# Redesigning an antibody Fv against the XerC core-binding domain

The target is the core-binding (CB) domain of the tyrosine recombinase XerC from Staphylococcus aureus.

Target sequence: MNHIQDAFLNTLKVERNFSEHTLKSYQDDLIQFNQFLEQEHLELNTFEYRDARNYLSYLYSNHLKRTSVSRKISTLRTFYEYWM

Starting Fv, numbered sequentially along each chain: VH: QVQLVQSGAEVKKPGASVKVSCKASGYTFTSNGMHWVRQAPGQGLEWMGYIRPYYGTTKYHQNFKDRVTMTRDTSISTAYMELSRLRSDDTAVYYCARYSGPSPDGSFFYYWGQGTTVTVSS VL: DIVMSQSPSSLSASVGDRVTITCKSSQSLDDYFFGGNNLAWYQQKPGKSPKLLIYWASNLASGVPDRFSGSGSGTDFTLTISSLQPEDFATYYCQQDTDTVTFGQGTKLEIK

This is the structural model for those sequences.
Amino acid sequence: MNHIQDAFLNTLKVERNFSEHTLKSYQDDLIQFNQFLEQEHLELNTFEYRDARNYLSYLYSNHLKRTSVSRKISTLRTFYEYWM
Amino acid sequence: QVQLVQSGAEVKKPGASVKVSCKASGYTFTSNGMHWVRQAPGQGLEWMGYIRPYYGTTKYHQNFKDRVTMTRDTSISTAYMELSRLRSDDTAVYYCARYSGPSPDGSFFYYWGQGTTVTVSS
Amino acid sequence: DIVMSQSPSSLSASVGDRVTITCKSSQSLDDYFFGGNNLAWYQQKPGKSPKLLIYWASNLASGVPDRFSGSGSGTDFTLTISSLQPEDFATYYCQQDTDTVTFGQGTKLEIK
């Protein structure tokens, strides 16, 4: 887990009062995202919209339902809004 | 702030090659993809491809795949586009444009180089 | 490639007119998971680089006057200039990026 991702999760805990269950879900989403970045030779600071479209394909290949994919994309968008 | 400064105009003969440079400043060069777009006289914009400077990964449009090479030198924050086997219909203004990322939100080009005119004539 | 068709190819208008330019894509640009359409509009004056006006179909780019607006979804998109100014005479392009980047053929806006 990158230190910026850890700071993001801490911000959600402290400022948004998210439950441990919800924070775990965000953490799991970021772990899966990091696996994708490693597989595709991408960095957090080089990730682009076209990579996000490839991430959708990656998630579907792991048999995730449409609602699960939507939630994981929402986590990703929230993280980049925090960082940017 | 963010600037993309391209090399000067070139006049070439058919069969030659041209290499256009695009020097970036005002941001972390390796964070954003660099795209190349050309425009023939009186015509629209034609996307050629991109380079992602961090690892040097490229994607080329099929129309240019066999003749274009995109490279970069991260030590001087400069991207390059080289087009070989030039023809008269390669006469155009060649632009570099910085991709909108890093972000999952949208694909757009806010920052453009000033353009490099390449004229191919016998 | 996704084909981007602009209409009209050219038009003449007077200062103060309301101008509408349309862009149609050969397949839907709707991005269900991101809640929008990844379509951009650019202005280009002779001898100059393109200037971003609108991104994500309707978001006004920084430094662009609010007389410019974008709308539409799916395959049909519109750029509107609510009150044309002398500096708005230019060629306008739409742009998408699903797999390859493609631009519309352009719409030339001339003064009457």
């Amino acid at each position: 887990m990158n230190h910026i991702q850890d700071a993001f999760l801490n911000t959600l805990k402290v400022e948004r009062n998210f439950s441990e269950h919800t924070l775990k879900s965000y953490q799991d989403d970021l772990i899966q995202f990091n696996q994708f970045l490693e597989q595709e030779h991408l960095e957090l600071n080089t990730f682009e919209y076209r990579d996000a479209r490839n991430y959708l394909s990656y998630l579907y290949s792991n048999h995730l339902k449409r609602t699960s994919v939507s939630r994981k994309i929402s986590t990703l968008r929230t993280f980049y809004e925090y960082w940017m | 702030q963010v600037q993309l400064v391209q090399s000067g105009a070139e006049v070439k003969k058919p069969g030659a090659s041209v290499k256009v440079s695009c020097k970036a400043s005002g941001y972390t060069f390796t964070s954003n993809g660099m795209h190349w777009v050309r425009q023939a006289p009186g015509q629209g914009l034609e996307w050629m491809g991109y380079i992602r400077p961090y690892y040097g990964t490229t994607k080329y449009h099929q129309n240019f795949k066999d003749r274009v090479t995109m490279t970069r030198d991260t030590s001087i924050s400069t991207a390059y586009m080289e087009l070989s086997r030039l023809r008269s219909d390669d006469t155009a203004v060649y632009y570099c444009a910085r991709y909108s990322g890093p972000s999952p939100d949208g694909s757009f080009f806010y920052y453009w180089g000033q353009g490099t005119t390449v004229t191919v004539s016998s | 490639d996704i084909v981007m068709s602009q209409s009209p190819s050219s038009l003449s208008a007077s200062v103060g007119d309301r101008v509408t330019i349309t862009c149609k894509s050969s397949q839907s640009l709707d991005d269900y998971f991101f809640g929008g359409n990844n379509l951009a509009w650019y202005q280009q004056k002779p001898g100059k680089s393109p200037k971003l006006l609108i991104y994500w179909a309707s978001n006004l780019a920084s430094g662009v006057p609010d007389r410019f607006s974008g709308s539409g979804s799916g395959t049909d998109f519109t750029l509107t200039i609510s009150s044309l100014q002398p500096e708005d005479f230019a060629t306008y392009y739409c742009q998408q990026d699903t797999d390859t980047v493609t631009f519309g053929q352009g719409t030339k806006l001339e003064i009457k």

Nothing here is measured; every structure and outcome is a computed prediction.

## Trial 1

The replacement is VL A61→Q in CDR-L2, where alanine makes no lasting contact with the target. Under this replacement, the interface is predicted to become stronger, and the variant becomes the incumbent.

Glutamine makes no lasting contact either, and some contacts elsewhere disappear, including the hydrogen bond from VL D31 to target Y49. The contacts do not explain the gain.

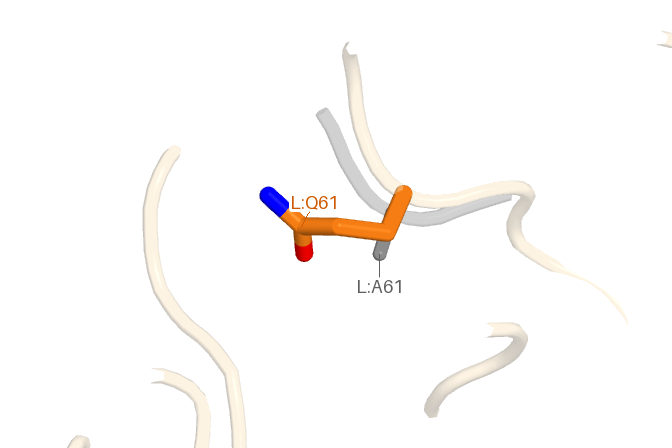
VL A61→Q, with the old binder overlaid on the new pose, the old side chain gray and the new one orange; target residues, blue in close-ups, are too distant to appear. These views use one predicted model apiece and draw its polar contacts as dashes; the discussion ignores those that don't recur across predictions.

## Trial 2

VH Y55→H in CDR-H2 comes with VH Y99→V in CDR-H3. The tyrosines rest against target H41 and E48, respectively. According to the prediction, the pair makes the binder worse at holding the target, so the incumbent stays.

Histidine lies against target E40 and H41, valine still meets target E48, and VH N32 gains a hydrogen bond to that glutamate. With contacts preserved, the loss has no evident cause.

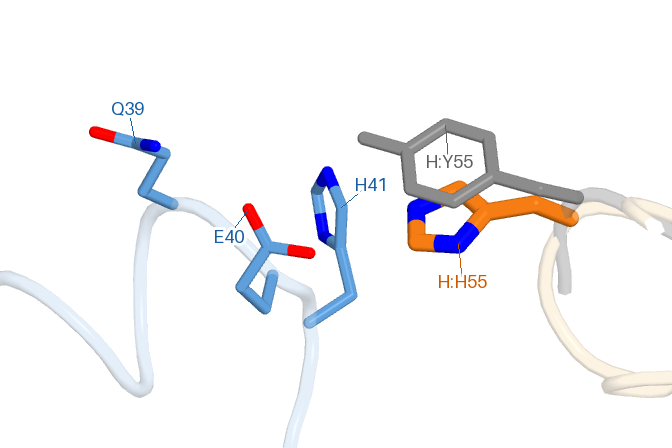
VH Y55→H beside target Q39, E40 and H41.

## Trial 3

The change is VH Y50→H in CDR-H2, where tyrosine leans on target R50. The predicted effect is a looser hold, and the replacement is dropped.

Histidine only grazes target R50, which VH W47 now contacts. The larger tyrosine ring probably offers a better surface for the long arginine side chain and its flat, charged tip.

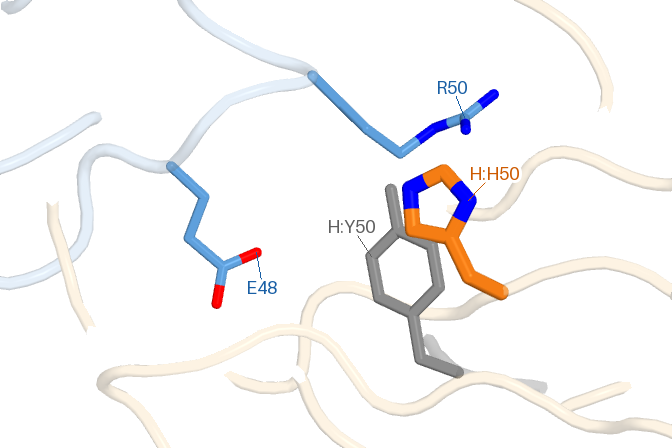
VH Y50→H with target E48 and R50.

## Trial 4

This trial evaluates VH Y55→H with VH F108→Y. VH Y55 sits against target H41, while VH F108 in CDR-H3 has no stable target contact. The variant is predicted to bind about as strongly as the incumbent, which stays.

Histidine brushes target E40 and H41, and the new tyrosine finds no steady partner. Elsewhere, VL D99 gains contact with target R53 and VL F33 loses target L56, so gains and losses may cancel.

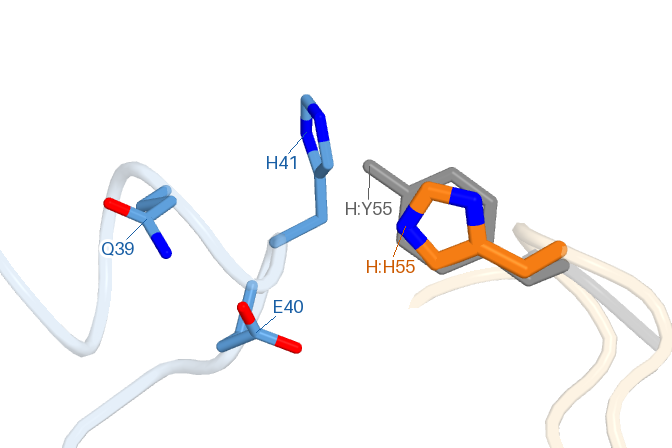
VH Y55→H near target Q39, E40 and H41.

## Trial 5

VH S100→T adds a methyl group to a CDR-H3 residue that scarcely reaches target N45. In this variant, predicted recognition of the target is better, and it becomes the incumbent, retaining VL A61→Q.

Threonine touches target N45 just as lightly, while VH N32 settles against target T46. The branched side chain may restrict the loop to a useful shape, an indirect effect that the contacts cannot confirm.

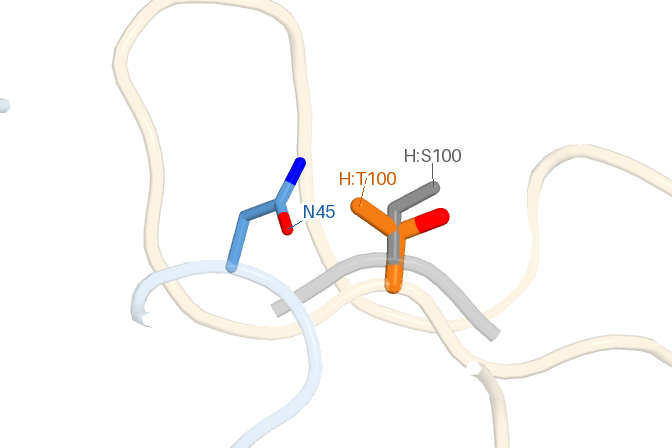
VH S100→T next to target N45.

## Trial 6

VH Y55→H and VH Y99→V are tried on the new incumbent. Here VH Y55 lies against target E40 and H41 and hydrogen-bonds to target H41 and the Q39 backbone. VH Y99 contacts target E48. Under these replacements, the modelled interface becomes weaker, and neither is kept.

The pose shifts, histidine keeps only glancing contacts, and valine stays on target E48. VH H35 loses its hydrogen bond to target E48, and VH R52 its bond to the target T46 backbone. Newly formed contacts in CDR-H1 apparently do not compensate.

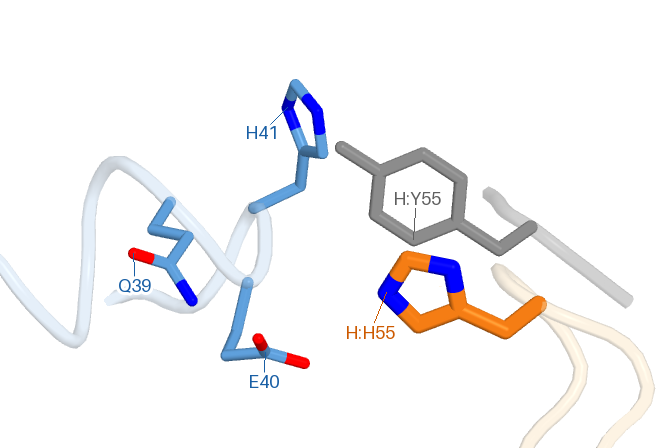
VH Y55→H alongside target Q39, E40 and H41.

## Trial 7

VH G101→A alters a CDR-H3 glycine whose backbone hydrogen-bonds to that of target N45. According to the prediction, alanine makes the binder worse at holding the target. Glycine stays.

The backbone bond is gone, alanine has no persistent contact, and the pose moves. Glycine may permit a backbone angle or a close approach that even a methyl group obstructs.

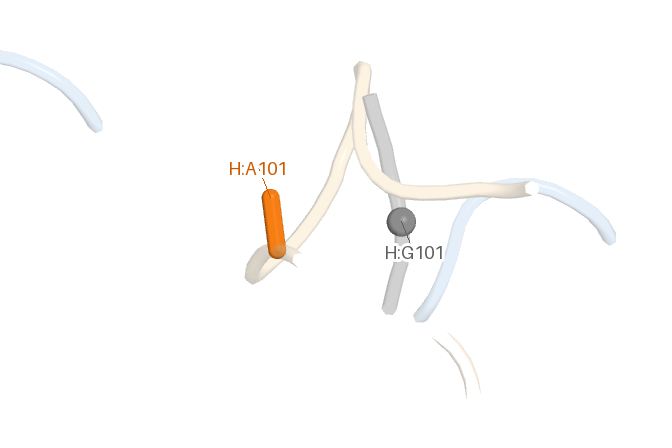
VH G101→A, with the old binder overlaid on the new pose and no target residue near enough to draw.

## Trial 8

The change is VL D97→R in CDR-L3, where aspartate forms a salt bridge with target R50. The expected effect is a far looser hold, and the incumbent stands.

No reliable pose emerges, so new contacts cannot be read. The charge reversal probably turns attraction to target R50 into repulsion, while also adding bulk.

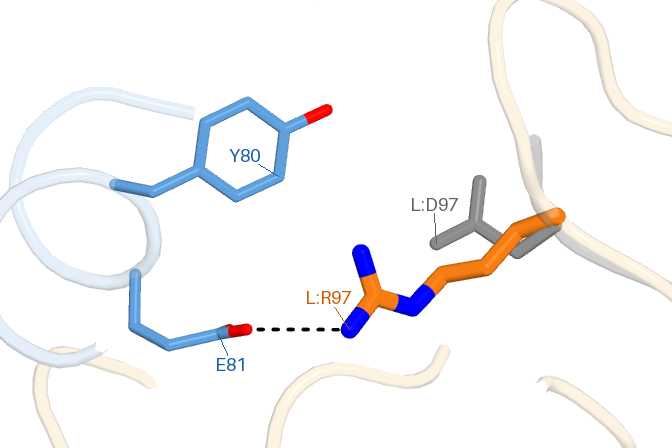
VL D97→R with target Y80 and E81, the old binder overlaid on the new pose.

## Trial 9

This trial evaluates VH Y55→D, replacing the tyrosine that engages target Q39, E40 and H41. The variant is predicted to bind far more weakly than the incumbent and is discarded.

Its placement on the target is uncertain. Aspartate lacks the ring's reach and would bring negative charge near target E40, and either could account for the loss.

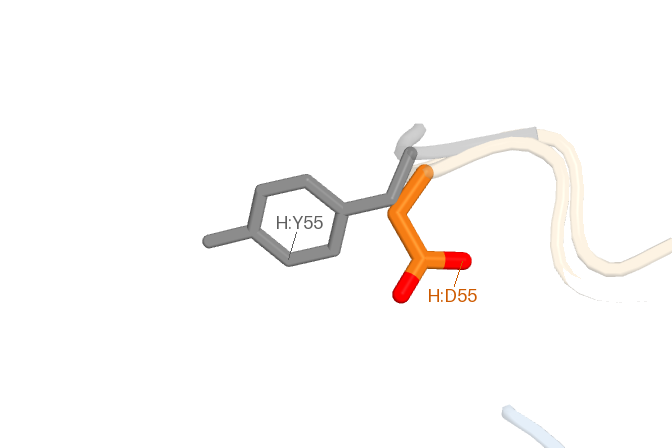
VH Y55→D, with the old binder superposed on the new pose and no target residue within drawing range.

## Trial 10

VH Y99→F is paired with VL T98→S in CDR-L3. The tyrosine rests on target E48, and the threonine has a backbone hydrogen bond to target R50. In this variant, computed recognition is much poorer, so the incumbent remains.

Phenylalanine hardly reaches target E48, while serine has backbone bonds to target R50 and R53. The pose shifts, separating VH S31 and N32 from target T46 and breaking the VH H35 bond to target E48. This rearrangement may be the cost, but neither replacement can be singled out.

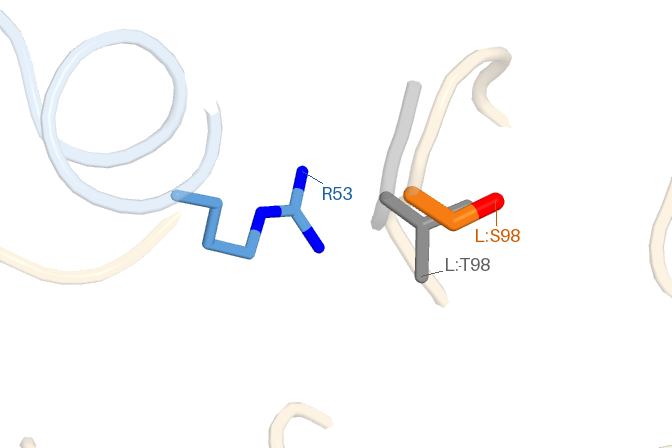
VL T98→S with target R53, the old binder overlaid on the new pose.

## Trial 11

VL Y32→E replaces a CDR-L1 ring lying against target I73. Under this replacement, the predicted interface becomes neither clearly stronger nor weaker. The incumbent is retained.

Glutamate skims target I73 and R77 without forming a salt bridge, and VH R52 loses contacts with target L42, T46 and E48. The ring seems dispensable, though it is unclear why these losses cost so little.

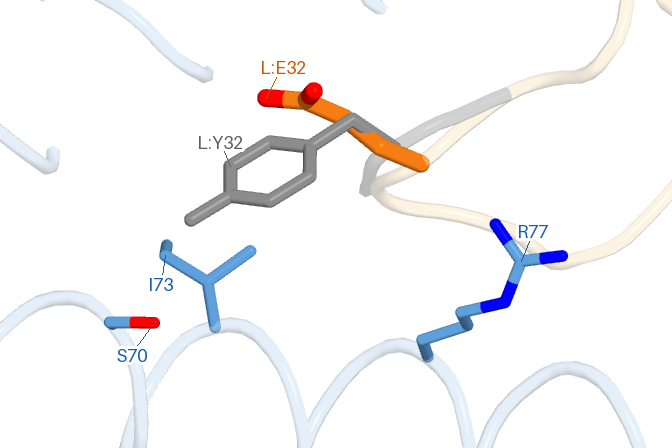
VL Y32→E beside target S70, I73 and R77.

## Trial 12

VH Y99→V and VH F108→Y are combined. Of the old residues, only VH Y99 has a steady partner, target E48. According to the prediction, the pair leaves the binder about as good at holding the target, and it is not adopted.

Valine maintains that contact in a shifted pose, and the new tyrosine stays unengaged. Target E48 trades its hydrogen bond with VH H35 for bonds with VH N32 and the VH G33 backbone. A similar trade accompanies the loss in trial 6, so it cannot alone explain either result.

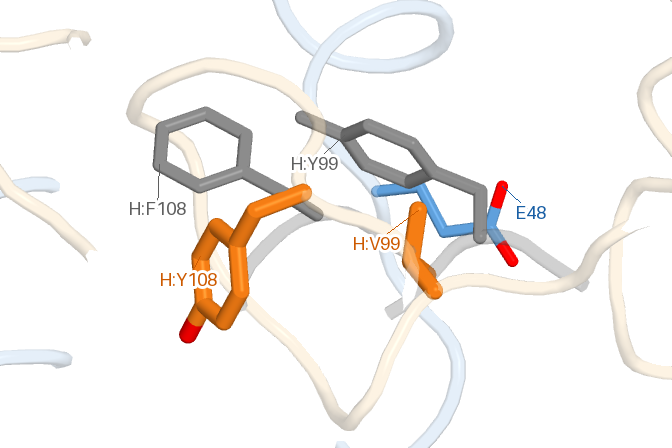
VH Y99→V and VH F108→Y with target E48, the old binder superposed on the new pose.

## Trial 13

The changes are VL G35→N in CDR-L1 and VL D99→S in CDR-L3. Glycine lightly touches target R77 and E81, and aspartate grazes target R50. The predicted effect is a much looser hold, and both are dropped.

The variant has no dependable pose. Asparagine might distort the loop, or serine might sacrifice attraction to the target's arginines; the trial cannot separate these possibilities.

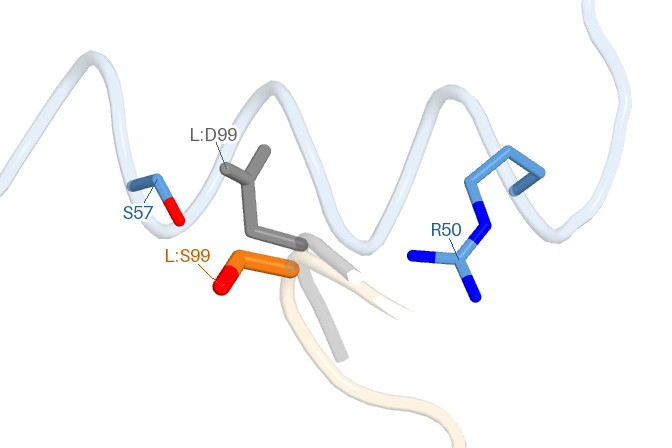
VL D99→S with target R50 and S57, the old binder overlaid on the new pose.

## Trial 14

This trial evaluates VL D30→E in CDR-L1 with VL D97→R. The aspartates form salt bridges with target R77 and R50, respectively. The variant is expected to bind far more weakly than the incumbent, which stays.

The binder cannot be placed with confidence. VL D97→R does this alone in trial 8, so the charge reversal is probably sufficient, and the effect of the glutamate remains hidden.

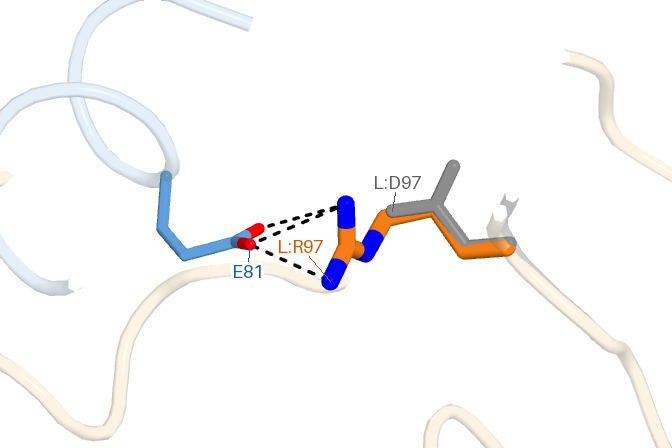
VL D97→R with target E81, the old binder superposed on the new pose.

## Trial 15

VH Y55→H is paired with VL V101→T in CDR-L3. The tyrosine engages target Q39, E40 and H41, while the valine only brushes target R50. In this variant, predicted recognition is far better, and both replacements enter the incumbent.

Histidine touches the same patch only lightly. Threonine hydrogen-bonds to target R50, and VL D97 now sits near the like charge of target E48. Threonine keeps valine's shape while offering arginine a hydroxyl, a plausible source of the gain, but neither replacement is tested alone.

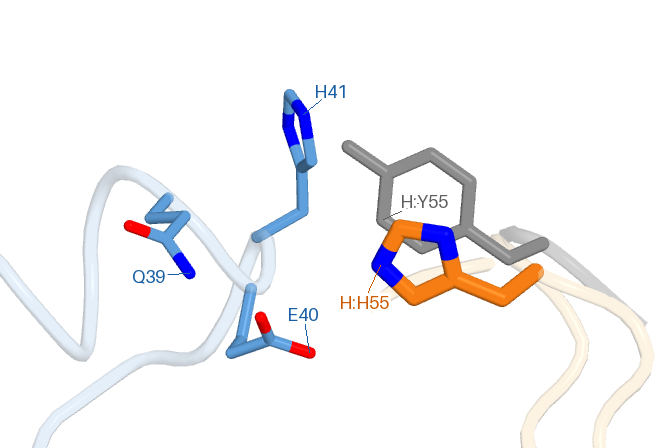
VH Y55→H with target Q39, E40 and H41.

## Trial 16

VH P104→W in CDR-H3 comes with VL D30→E. Proline rests against target W83, and aspartate pairs with target R77. Under these replacements, the modelled interface becomes much weaker, and the incumbent stays.

Tryptophan contacts target E48, A52, I73, L76 and R77, but glutamate has no stable partner. The pose shifts, and CDR-H1 contacts with target T46 are lost. The bulky ring may displace the binder, or the longer acid may miss its salt bridge.

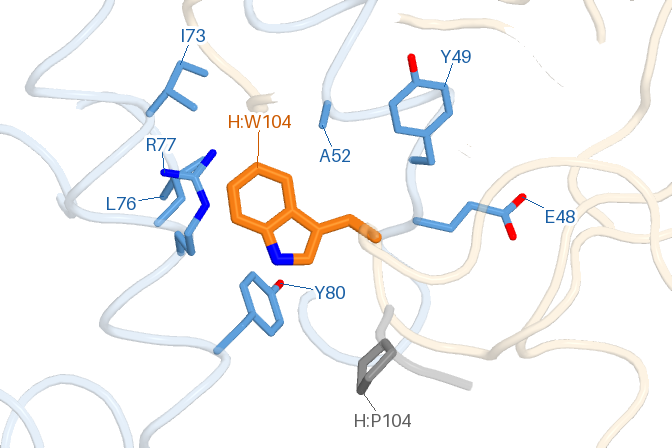
VH P104→W among target E48, Y49, A52, I73, L76, R77 and Y80, the old binder overlaid on the new pose.

## Trial 17

VH N32→S in CDR-H1 accompanies VH H55→D. Asparagine sits against target T46, and histidine skims target Q39, E40 and H41. According to the prediction, the pair makes the binder far worse at holding the target. Neither is kept.

The binder adopts a different pose, with serine against target S61 and aspartate unengaged. As in trial 9, an acid near target E40 may be unfavorable, though the serine could also contribute.

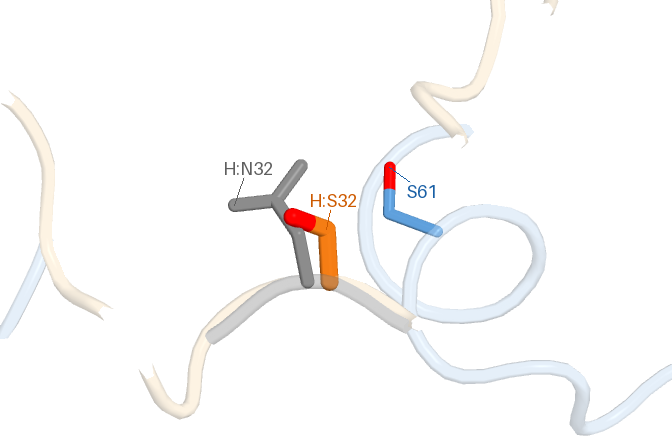
VH N32→S with target S61, the old binder superposed on the new pose.

## Trial 18

The changes are VH T30→S in CDR-H1 and VH Y99→N. Threonine just reaches target H41, and tyrosine lies against target E48. The predicted hold is neither appreciably tighter nor looser, so the incumbent remains.

Serine hydrogen-bonds to target H41, and asparagine both contacts and hydrogen-bonds to target E48. Those target residues lose their bonds to VH Y54 and VH H35, respectively, suggesting an even exchange of partners.

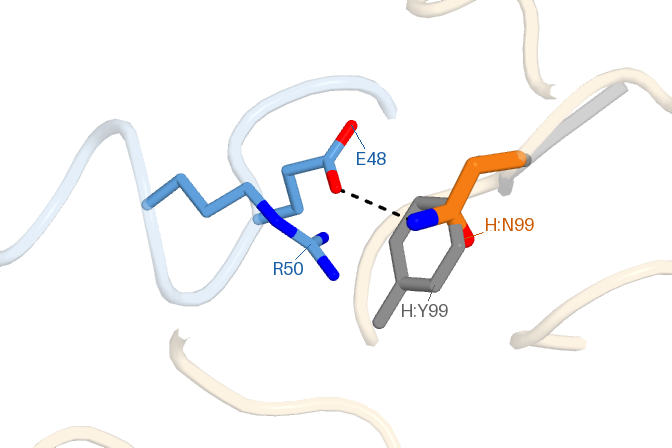
VH Y99→N beside target E48 and R50.

## The resulting design

The best design comes from trial 15 and carries VH Y55→H, VH S100→T, VL A61→Q and VL V101→T. It is predicted to bind far better than the start, with a confidently modelled interface.

Final sequence: VH: QVQLVQSGAEVKKPGASVKVSCKASGYTFTSNGMHWVRQAPGQGLEWMGYIRPYHGTTKYHQNFKDRVTMTRDTSISTAYMELSRLRSDDTAVYYCARYTGPSPDGSFFYYWGQGTTVTVSS VL: DIVMSQSPSSLSASVGDRVTITCKSSQSLDDYFFGGNNLAWYQQKPGKSPKLLIYWASNLQSGVPDRFSGSGSGTDFTLTISSLQPEDFATYYCQQDTDTTTFGQGTKLEIK

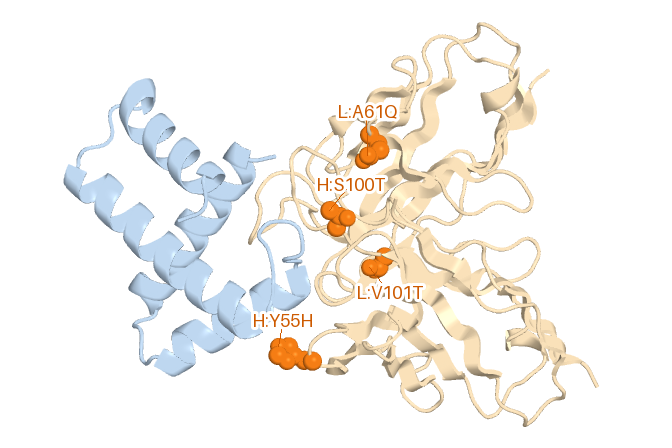
The whole final complex, with the target pale blue, the binder pale orange and side chains that differ from the start as orange spheres.

## What this target wants from a binder

The predictions favor acids and hydrogen-bond acceptors facing the target's arginines. VL D97 and T101 meet target R50, VL D99 pairs with target R53, and VL D30 pairs with target R77. At VH 50, also against target R50, tyrosine is preferred to histidine. The charges run the other way where VH R52 meets target D51.

Rings supply much of the modelled packing. VL F33 and F34 cover the surface around target Y49, while VH P102 and P104 cover target Y80, W83 and M84. In that CDR-H3 loop, the predictions favor threonine at VH 100 and glycine at VH 101, whose backbone bonds to target N45. Glutamine at VL 61 is favored without a clear reason.

Other rings appear more flexible in their requirements. VL 32 tolerates glutamate, and in some combinations VH 55 accepts histidine and VH 99 accepts valine or asparagine.

The predictions argue against arginine at VL 97, aspartate at VH 55 and alanine at VH 101. They also disfavor, as pairs, VH Y55→H with VH Y99→V, VH Y99→F with VL T98→S, VL G35→N with VL D99→S, and VH P104→W with VL D30→E. Broader contact by a single side chain does not ensure a better predicted hold when the surrounding polar contacts are disturbed.